The binder, a nanobody, covers a largely nonpolar surface of a DUF4406 domain-containing protein, formed by the end of a helix, the neighboring strands and the start of the C-terminal tail, with basic side chains around the rim. All structures here are computed, and every verdict on binding comes from calculation rather than experiment.

Target sequence: MKIYISGKISGTDLTETRKRFAAVAKVMKRLGVEPVNPLENGLSEHDSWEAHMLKDIADLLQCKAIYMLQGWQESKGARIEYYIATKKRMPIMYEVEQAMISENE

Starting nanobody: EVQLVESGGGLVQAGGSLRLFCAASGFTFSLYSMAWLRQAPGKRREWVALINRGGRAVYADSVKDRFTISRDNAKNTVSLQMNSLKPEDTAIYFCARIPSGADPLWGQGTQVTVSS

Backbone model:
């Protein structure tokens, strides 16, 4: 099973963002799932937004589920991916907000 | 302490049914997506079914239309109804919480053995 990791990349601290995506990917691998990390797709910061989006959508369509990192709502690309997942009736999973974890513990 | 405890495994004849249960504690269950995984002797762990917090599910092709994952947020449980069982379904079945951090979270597992 492939699970696509979606979240805000543009306008972030890219070093920390790569760490966040890699950490999620690592745990998914331990669960026996194949994570699809858009930061590891062979494209670079020198490729256009459109090239990234086309590759990301192609990869998403090969996945059975999508995982939305916190802050995804502020990303145009992630919102497009969310919309596609909704229309494909793909299960959508969410990173749990830290504030919600603290309040319930 | 975060815990996932699987139950309901056993020995069953091919064509039979079992229902597995997973009891969750130590975290806000309703916020998380959940999964059932399985591992047969000498094989890699594989996913079986996934259910998001809204109840939408996806299945491995090998179990589609035979297995049904469900959840009860009021009781903090995940279930796996397994119908039309085959010898190749023999495995240890694990309940897992889909990560929201670095912590790997699955239980001890419950053995399912399907005899021919």
């Amino acid at each position: 099973m492939k699970i696509y990791i979606s979240g805000k990349i543009s306008g972030t601290d890219l070093t920390e963002t790569r760490k966040r995506f890699a950490a999620v990917a690592k745990v998914m691998k331990r669960l026996g799932v194949e994570p699809v990390n858009p930061l590891e797709n062979g494209l670079s910061e020198h490729d256009s937004w459109e090239a990234h989006m086309l590759k990301d959508i192609a990869d998403l369509l090969q996945c059975k589920a999508i995982y939305m990192l916190q802050g995804w709502q502020e990303s145009k690309g992630a919102r497009i991916e969310y919309y596609i997942a909704t229309k494909k009736r793909m299960p959508i999973m969410y990173e749990v907000e830290q504030a919600m974890i603290s309040e319930n513990e | 302490e975060v815990q996932l405890v699987e139950s309901g495994g056993g020995l069953v004849q091919a064509g039979g049914s079992l229902r597995l249960f997973c009891a969750a504690s130590g975290f806000t269950f309703s916020l998380y997506s959940m999964a059932w995984l399985r591992q047969a002797p000498g094989k890699r762990r594989e996913w079986v079914a996934l259910i998001n917090r809204g109840g939408r599910a996806v299945y491995a092709d090998s179990v589609k239309d035979r297995f049904t994952i469900s959840r009860d947020n009021a009781k903090n449980t995940v279930s796996l109804q397994m119908n039309s069982l085959k010898p190749e379904d023999t495995a240890i079945y694990f309940c897992a919480r889909i990560p929201s951090g670095a912590d790997p979270l699955w239980g001890q597992g419950t053995q399912v053995t399907v005899s021919s």

Numbering runs sequentially along each chain and follows no antibody scheme. At the outset, CDR3 lies against the target's Val27, Leu31, Tyr67 and Val96, CDR2 covers its strand around Met93, and CDR1 reaches its tail. The framework contributes too, with binder Asp61 forming a salt bridge to target Lys64. Each round makes one or more replacements in the template, the best design so far, and is judged against it.

## Round 1: positions 99 and 103

Pro99Val + Asp103Thr, both in CDR3, ranks far worse. In the template, Pro99 rests against target Val27 and Leu31 and makes a backbone hydrogen bond to Tyr67, while Asp103 has no stable partner. The model cannot place the variant reliably. Losing the proline ring may loosen the loop, but the two replacements cannot be separated, and neither is kept.

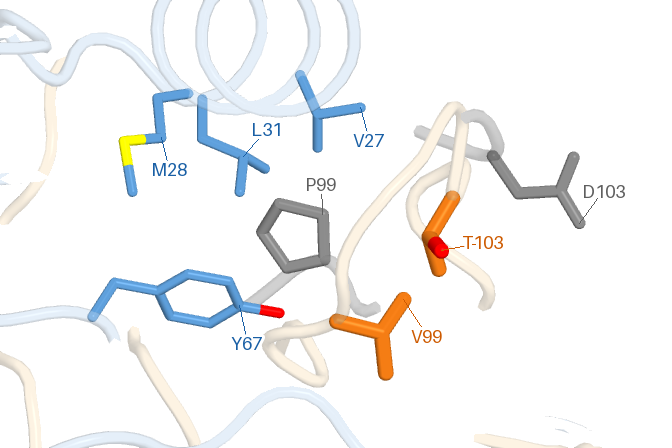
Pro99Val + Asp103Thr near target Val27, Met28, Leu31 and Tyr67, with old side chains in gray, new ones in orange and target residues in blue. The close-ups each come from a single predicted structure, whose polar contacts are dashed; only those that persist from model to model count as bonds in the text.

## Round 2: positions 53 and 100

Arg53Phe + Ser100Tyr is predicted to be very harmful. Arg53 in CDR2 lies against target Tyr94, and Ser100 in CDR3 touches target Val96 and hydrogen-bonds to its backbone. With aromatic rings at both sites, no trustworthy binding arrangement emerges. Lost polar groups or added bulk could be responsible, and the starting design remains the template.

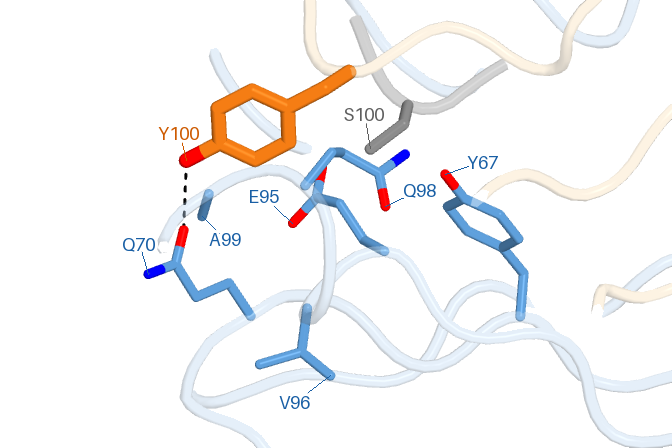
Ser100Tyr with target Tyr67, Glu95, Val96 and Gln98.

## Round 3: positions 32 and 102

Tyr32Ile + Ala102Leu ranks better and becomes the template. In CDR1, Tyr32 sits against target Val96, which the smaller isoleucine only grazes. In CDR3, Ala102 brushes target Val27, and the leucine finds no consistent partner. Binder Leu31 also loses target Val96, and binder Ile98 loses target Tyr67. These contacts do not explain the gain, and neither replacement can claim it alone.

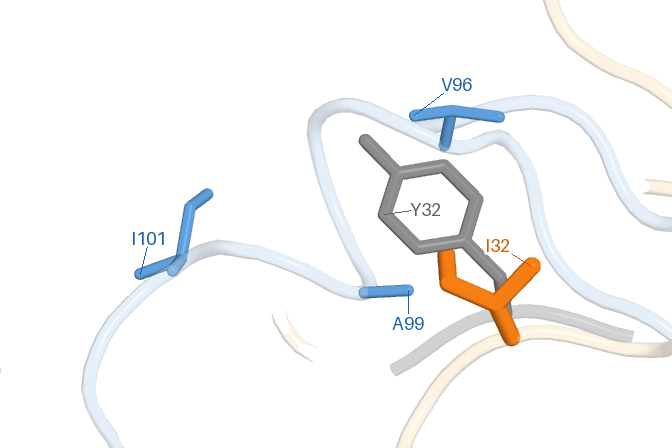
Tyr32Ile beside target Val96, Ala99 and Ile101.

## Round 4: positions 31, 58 and 103

With Leu31Arg + Val58Gln + Asp103Gln, the nanobody is less likely to bind, by the model. Arginine in CDR1 keeps the leucine's contact with target Met100. Gln58 in CDR2 stays on target Pro91, reaches Lys64 and hydrogen-bonds to its backbone. Gln103, however, gives up the salt bridge that Asp103 makes with target Arg30 in this template, and binder Leu50 comes off target Met93. Those losses may outweigh the new hydrogen bond, and the set is dropped.

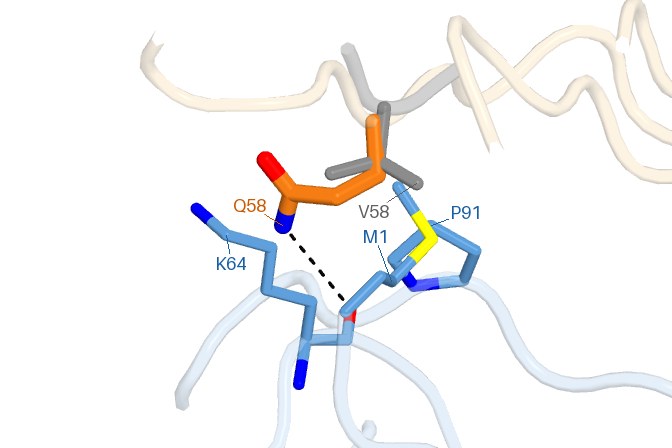
Val58Gln among target Met1, Lys64 and Pro91.

## Round 5: positions 33, 99 and 103

Ser33Met + Pro99Ala + Asp103Gly ranks much worse. It alters Ser33 of CDR1, which lies on target Met93, along with the proline now seated on target Val27, Met28 and Tyr67 and the aspartate paired with Arg30. The modelled complex is too uncertain to read new contacts from. Alanine and glycine probably make CDR3 more flexible, and methionine may crowd the strand, but the blame cannot be divided.

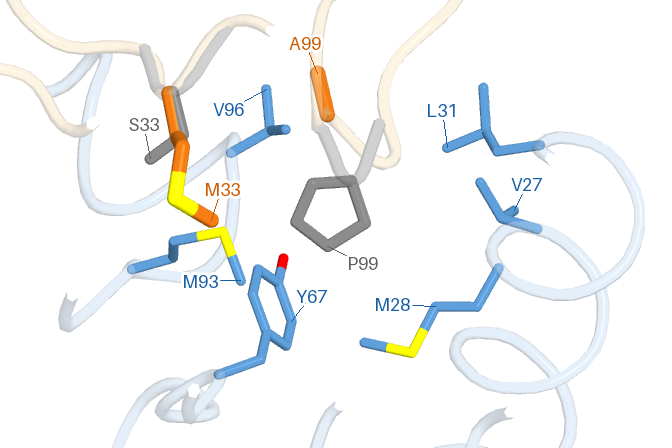
Pro99Ala + Ser33Met, with the variant laid onto the earlier design's pose, near target Val27, Met28, Tyr67 and Met93.

## Round 6: positions 32, 99 and 103

The model finds Ile32Val + Pro99Ser + Asp103Leu strongly harmful. Ser99 only skims target Tyr67 and Ile101, leaving the proline's seat on the helix, and Leu103 cannot form the salt bridge with target Arg30. Val32 trades a faint touch on target Val96 for contact with Ile101, which binder Thr28 and Leu31 also meet. Meanwhile binder Leu50 loses target Met1 and Pro91. Contact with the tail seems a poor substitute for contact with the folded body.

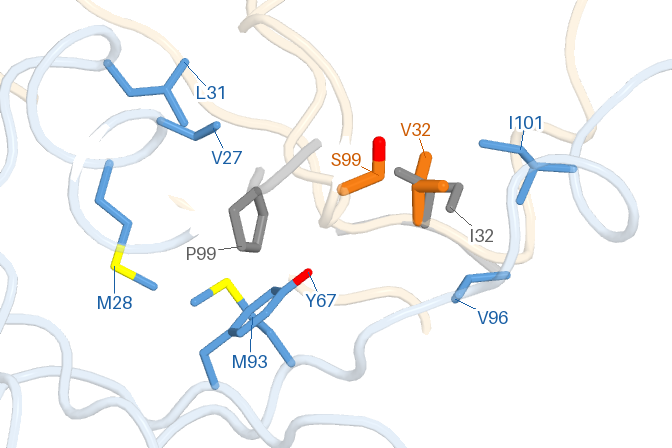
Pro99Ser + Ile32Val with target Val27, Met28, Tyr67, Val96 and Ile101.

## Round 7: position 100

Ser100Tyr, this time alone, ranks worse. The serine is only just in reach of target Val96, whereas tyrosine lies against Val96, Gln98 and Ile101 and hydrogen-bonds to Gln98. Elsewhere, binder Leu50 loses target Met1 and Pro91, and the salt bridge from binder Asp103 to target Arg30 breaks. The large ring appears to gain its local contacts at the expense of the wider fit, so serine stays.

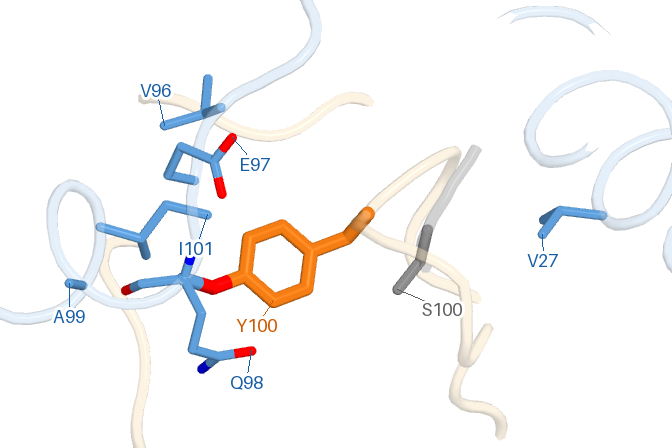
Ser100Tyr next to target Val96, Glu97, Gln98 and Ile101.

## Round 8: position 33

Ser33Phe leaves the nanobody far less likely to bind, by the model. Serine fits against target Met93, but with phenylalanine there is no dependable placement of the binder. A methionine neighbor might seem to invite an aromatic ring, yet the result suggests that this site has no room for one.

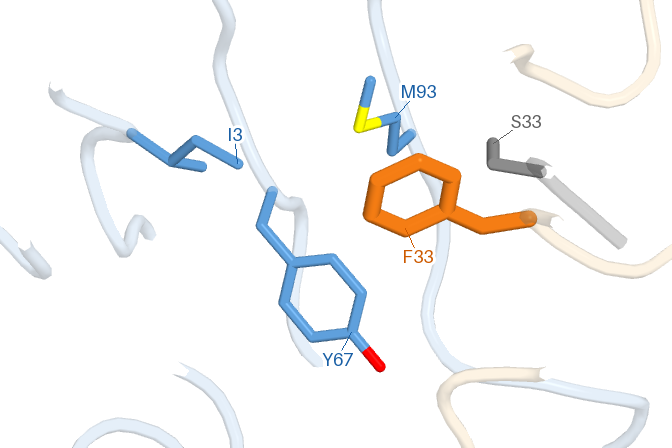
Ser33Phe facing target Ile3, Tyr67 and Met93.

## Round 9: position 52

Asn52Asp is predicted to be harmless, ranking about level with the template, which is retained. Both CDR2 side chains lie on target Pro91 and hydrogen-bond to the backbone of Ile92. Their similar shapes and shared ability to accept a hydrogen bond probably explain the tie. Farther away, binder Phe27 and Leu102 pick up target Met100, while binder Pro99 loses target Tyr67.

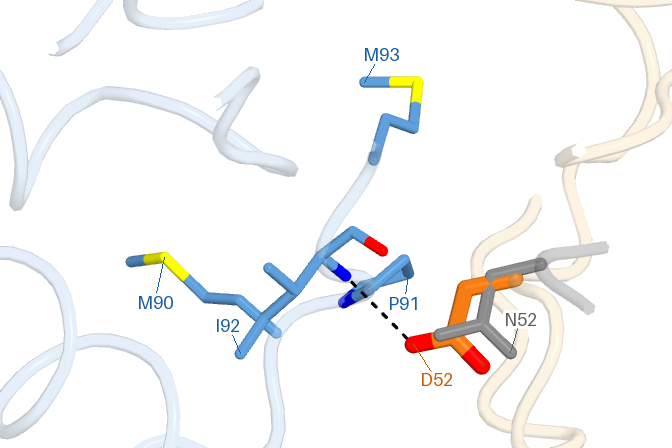
Asn52Asp alongside target Met90, Pro91, Ile92 and Met93.

## Round 10: position 99

Pro99Leu ranks worse and is set aside. The leucine leaves target Val27, Met28 and Tyr67 for Ile101 in the tail, and binder Ser100 takes over the contact with Tyr67. Binder Leu50 and Asn52 both lose target Pro91, and binder Leu105 loses target Val27. Since this replacement is made alone, it suggests that being nonpolar is not enough here and that proline's backbone constraint helps position CDR3.

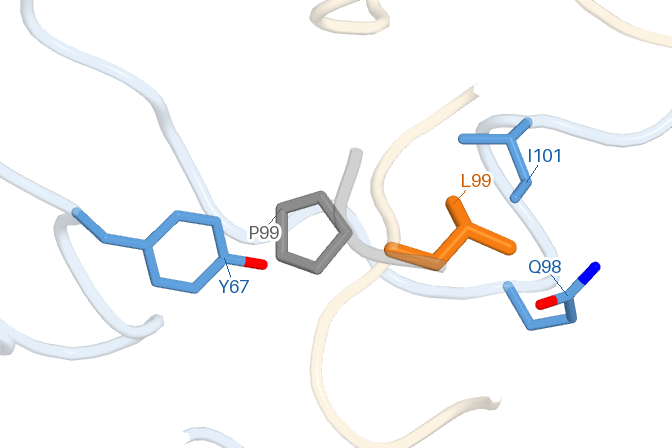
Pro99Leu, with the old binder laid onto the new pose, near target Tyr67, Gln98 and Ile101.

## Round 11: positions 52 and 58

Asn52Asp + Val58Ala makes little predicted difference and is not carried forward. Asp52 again preserves the contact with target Pro91 and the hydrogen bond to the Ile92 backbone. The binder shifts, and Ala58 meets target Lys64 as well as Pro91. Binder Pro104 gains target Leu31, but binder Pro99 loses target Tyr67 and Leu105 loses Val27 and Arg30, so gains and losses may roughly cancel.

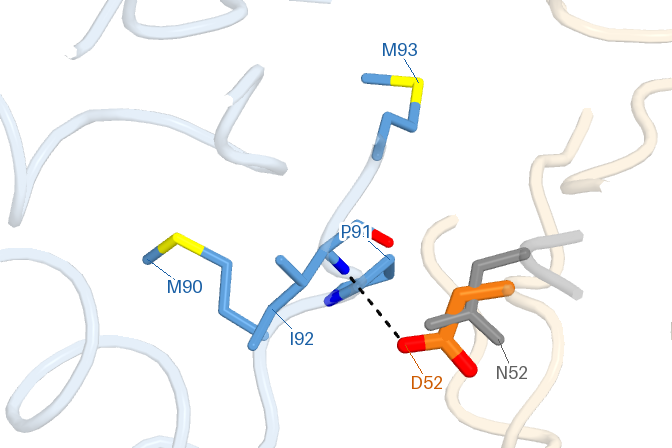
Asn52Asp against target Pro91, Ile92 and Met93.

## Round 12: positions 33, 56 and 105

Ser33Gly + Arg56Asn + Leu105Asn ranks far below the template. Glycine has no side chain to put against target Met93. Asn56 in CDR2 keeps target Pro91 but loses Arg89. In CDR3, Leu105 covers target Val27, Arg30 and Leu31, where the polar asparagine holds nothing consistently. Binder Leu50 also leaves target Met1 and Pro91. Uncovering both helix and strand is a plausible cause, though no single replacement can be blamed.

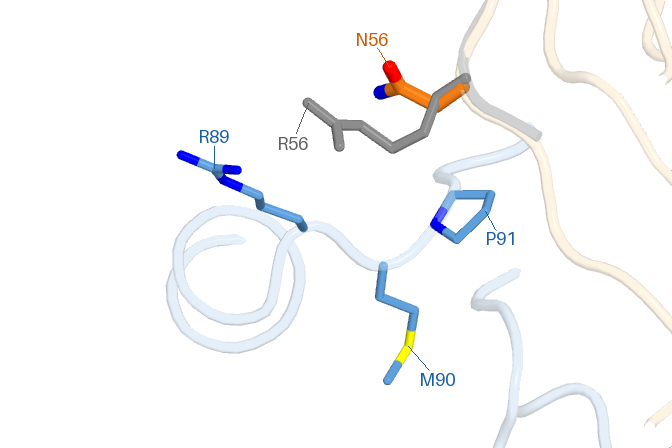
Arg56Asn beside target Arg89, Met90 and Pro91.

## Round 13: position 31

Leu31Asn is predicted to be harmful. The binder's leucine lies against target Met100, a natural nonpolar pairing, while asparagine merely brushes Val96. Nothing else changes appreciably at the interface, so the lost methionine contact is the likeliest cause, and leucine stays.

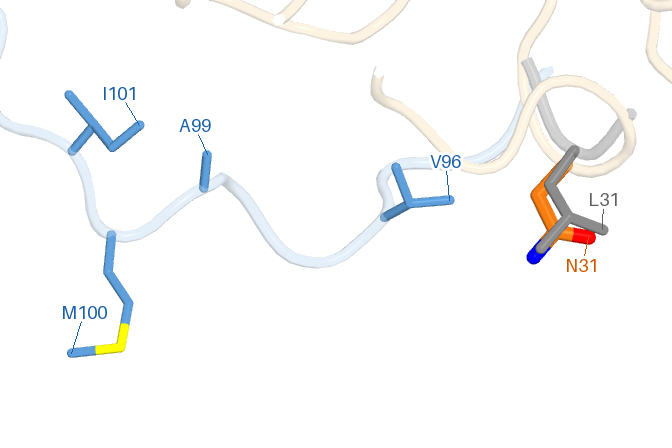
Leu31Asn near target Val96, Ala99, Met100 and Ile101.

## Round 14: position 33

Ser33Val ranks far worse. As with phenylalanine, the serine's contact with target Met93 gives way to a complex the model cannot settle on. Valine is only a little larger than serine, so its branching next to the backbone, or its lack of a polar group, may matter as much as its volume.

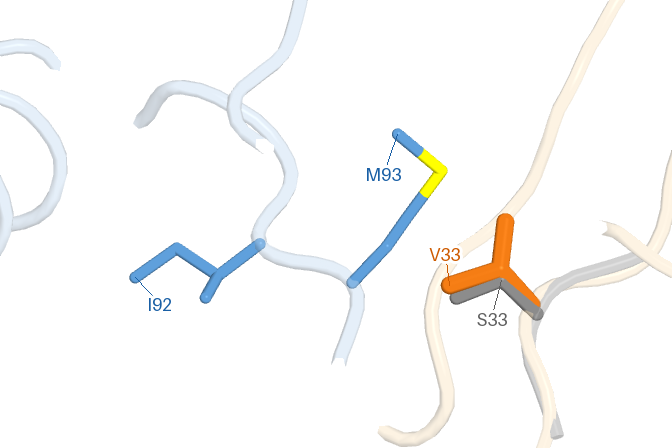
Ser33Val opposite target Ile92 and Met93.

## Round 15: position 58

Val58Ala on its own is predicted to be helpful, and the variant becomes the template. Alanine keeps the valine's contact with target Pro91, and the only other change is that binder Asn52 loses that proline. A smaller side chain may let CDR2 sit more comfortably, although the contacts do not show why. The tie in round 11 hints that Asn52Asp offsets this benefit.

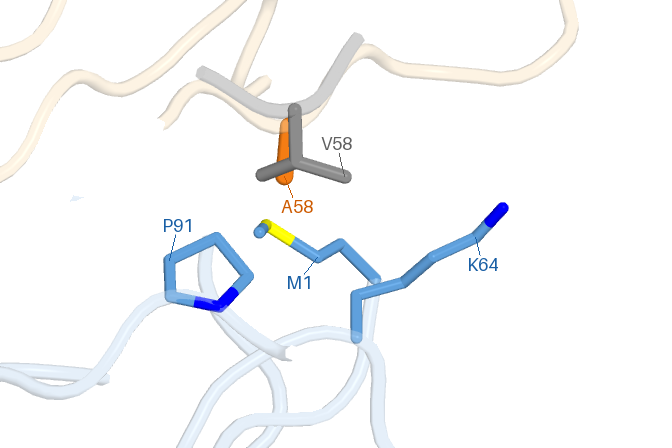
Val58Ala with target Met1, Lys64 and Pro91.

## Round 16: positions 27, 99 and 102

Phe27Leu + Pro99Phe + Leu102Pro is much less likely to bind, by the model. Phe99 spreads over target Ile3, Met28, Leu31, Tyr67 and Met93, but lacks the proline's contact with Val27 and its backbone hydrogen bond to Tyr67. Leu27 in CDR1 loses a faint touch on the tail, and Pro102 exchanges target Gln98 for a glancing contact with Val27. Binder Ile98 also comes off target Met93, and binder Thr28 loses its hydrogen bond to the target's Met100 backbone. Moving the proline may reshape CDR3 in a way that the ring's broad contact cannot repay.

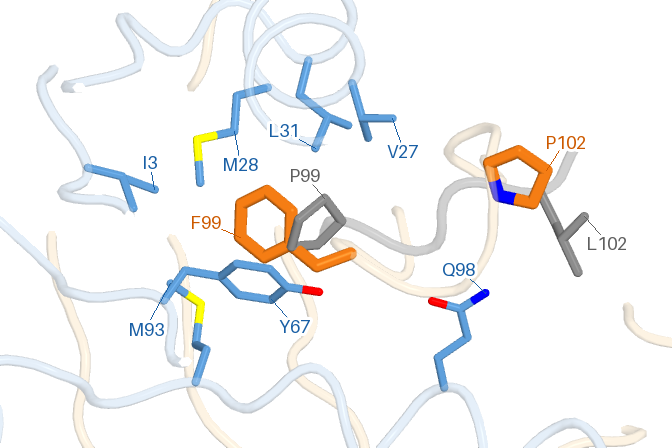
Pro99Phe + Leu102Pro among target Ile3, Val27, Met28, Leu31, Tyr67, Met93 and Gln98.

## Round 17: positions 33, 56 and 57

Ser33Asp + Arg56Pro + Ala57Thr ranks better, and all three are kept. Pro56 still lies against target Arg89 and Pro91, without putting a positive charge beside that arginine. Asp33 only grazes target Ile92 and Met93, and Thr57 lightly touches Arg89 as well as the Pro91 that alanine brushed.

The binder shifts: its Trp47 gains target Met93, its Asn52 regains Pro91, and its Arg53 forms a salt bridge with Glu97. In exchange, binder Leu37 loses target Leu31, and binder Thr28 and Arg45 lose their hydrogen bonds to the backbone of target Met100 and Arg30, respectively. Relief of charge repulsion and the new salt bridge could explain the gain, but it belongs to the three replacements together.

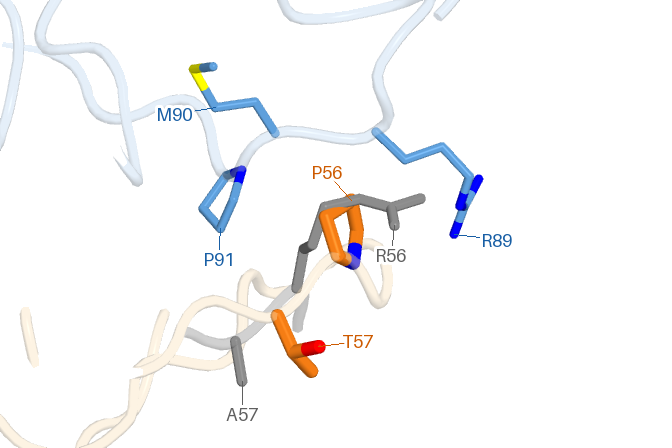
Arg56Pro + Ala57Thr next to target Arg89, Met90 and Pro91.

## The resulting design

The best design overall carries Tyr32Ile + Ser33Asp + Arg56Pro + Ala57Thr + Val58Ala + Ala102Leu. It ranks far better than the starting nanobody, and the model is confident of its interface.

Final nanobody: EVQLVESGGGLVQAGGSLRLFCAASGFTFSLIDMAWLRQAPGKRREWVALINRGGPTAYADSVKDRFTISRDNAKNTVSLQMNSLKPEDTAIYFCARIPSGLDPLWGQGTQVTVSS

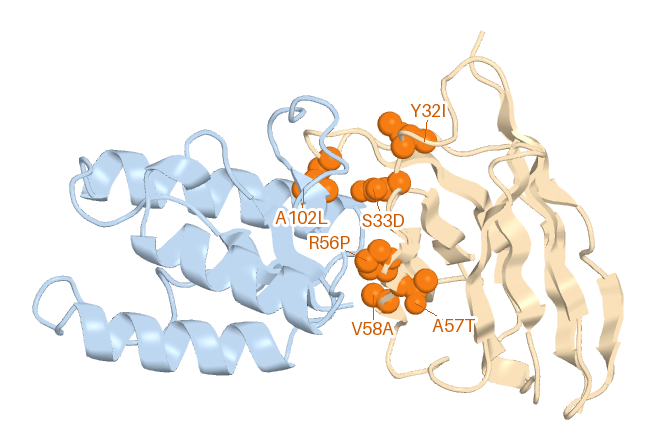
The whole final complex, with the target in pale blue, the binder in pale orange and side chains that differ from the start as orange spheres.

## What this target wants

The predictions favor nonpolar cover for the target's folded body. In the final model, binder Trp47 lies on target Met1, Val33 and Met93 and hydrogen-bonds to the Leu31 backbone. Binder Leu50 and the small Ala58 cover target Met1 and Pro91, and the uncharged Pro56 faces Arg89. From CDR3, Leu102 meets target Met28 and Tyr67, and Pro104 meets target Leu31.

Polar contacts secure the edges. Binder Asn52 hydrogen-bonds to the target's Ile92 backbone, the small Ser100 to Glu97, and the Gly101 backbone to that of Tyr94 and Glu95. Binder Arg53 and Asp61 supply opposite charges for target Glu97 and Lys64, although the binder's own Lys64 remains close to that target lysine.

The predictions also favor a small polar residue at binder position 33, leucine at 31 and proline at 99, even though these last two are not among the final model's main contacts. They weigh against valine or phenylalanine at 33, tyrosine at 100, and replacements that gain contact with the tail while pulling the binder off the helix or the surface around target Pro91.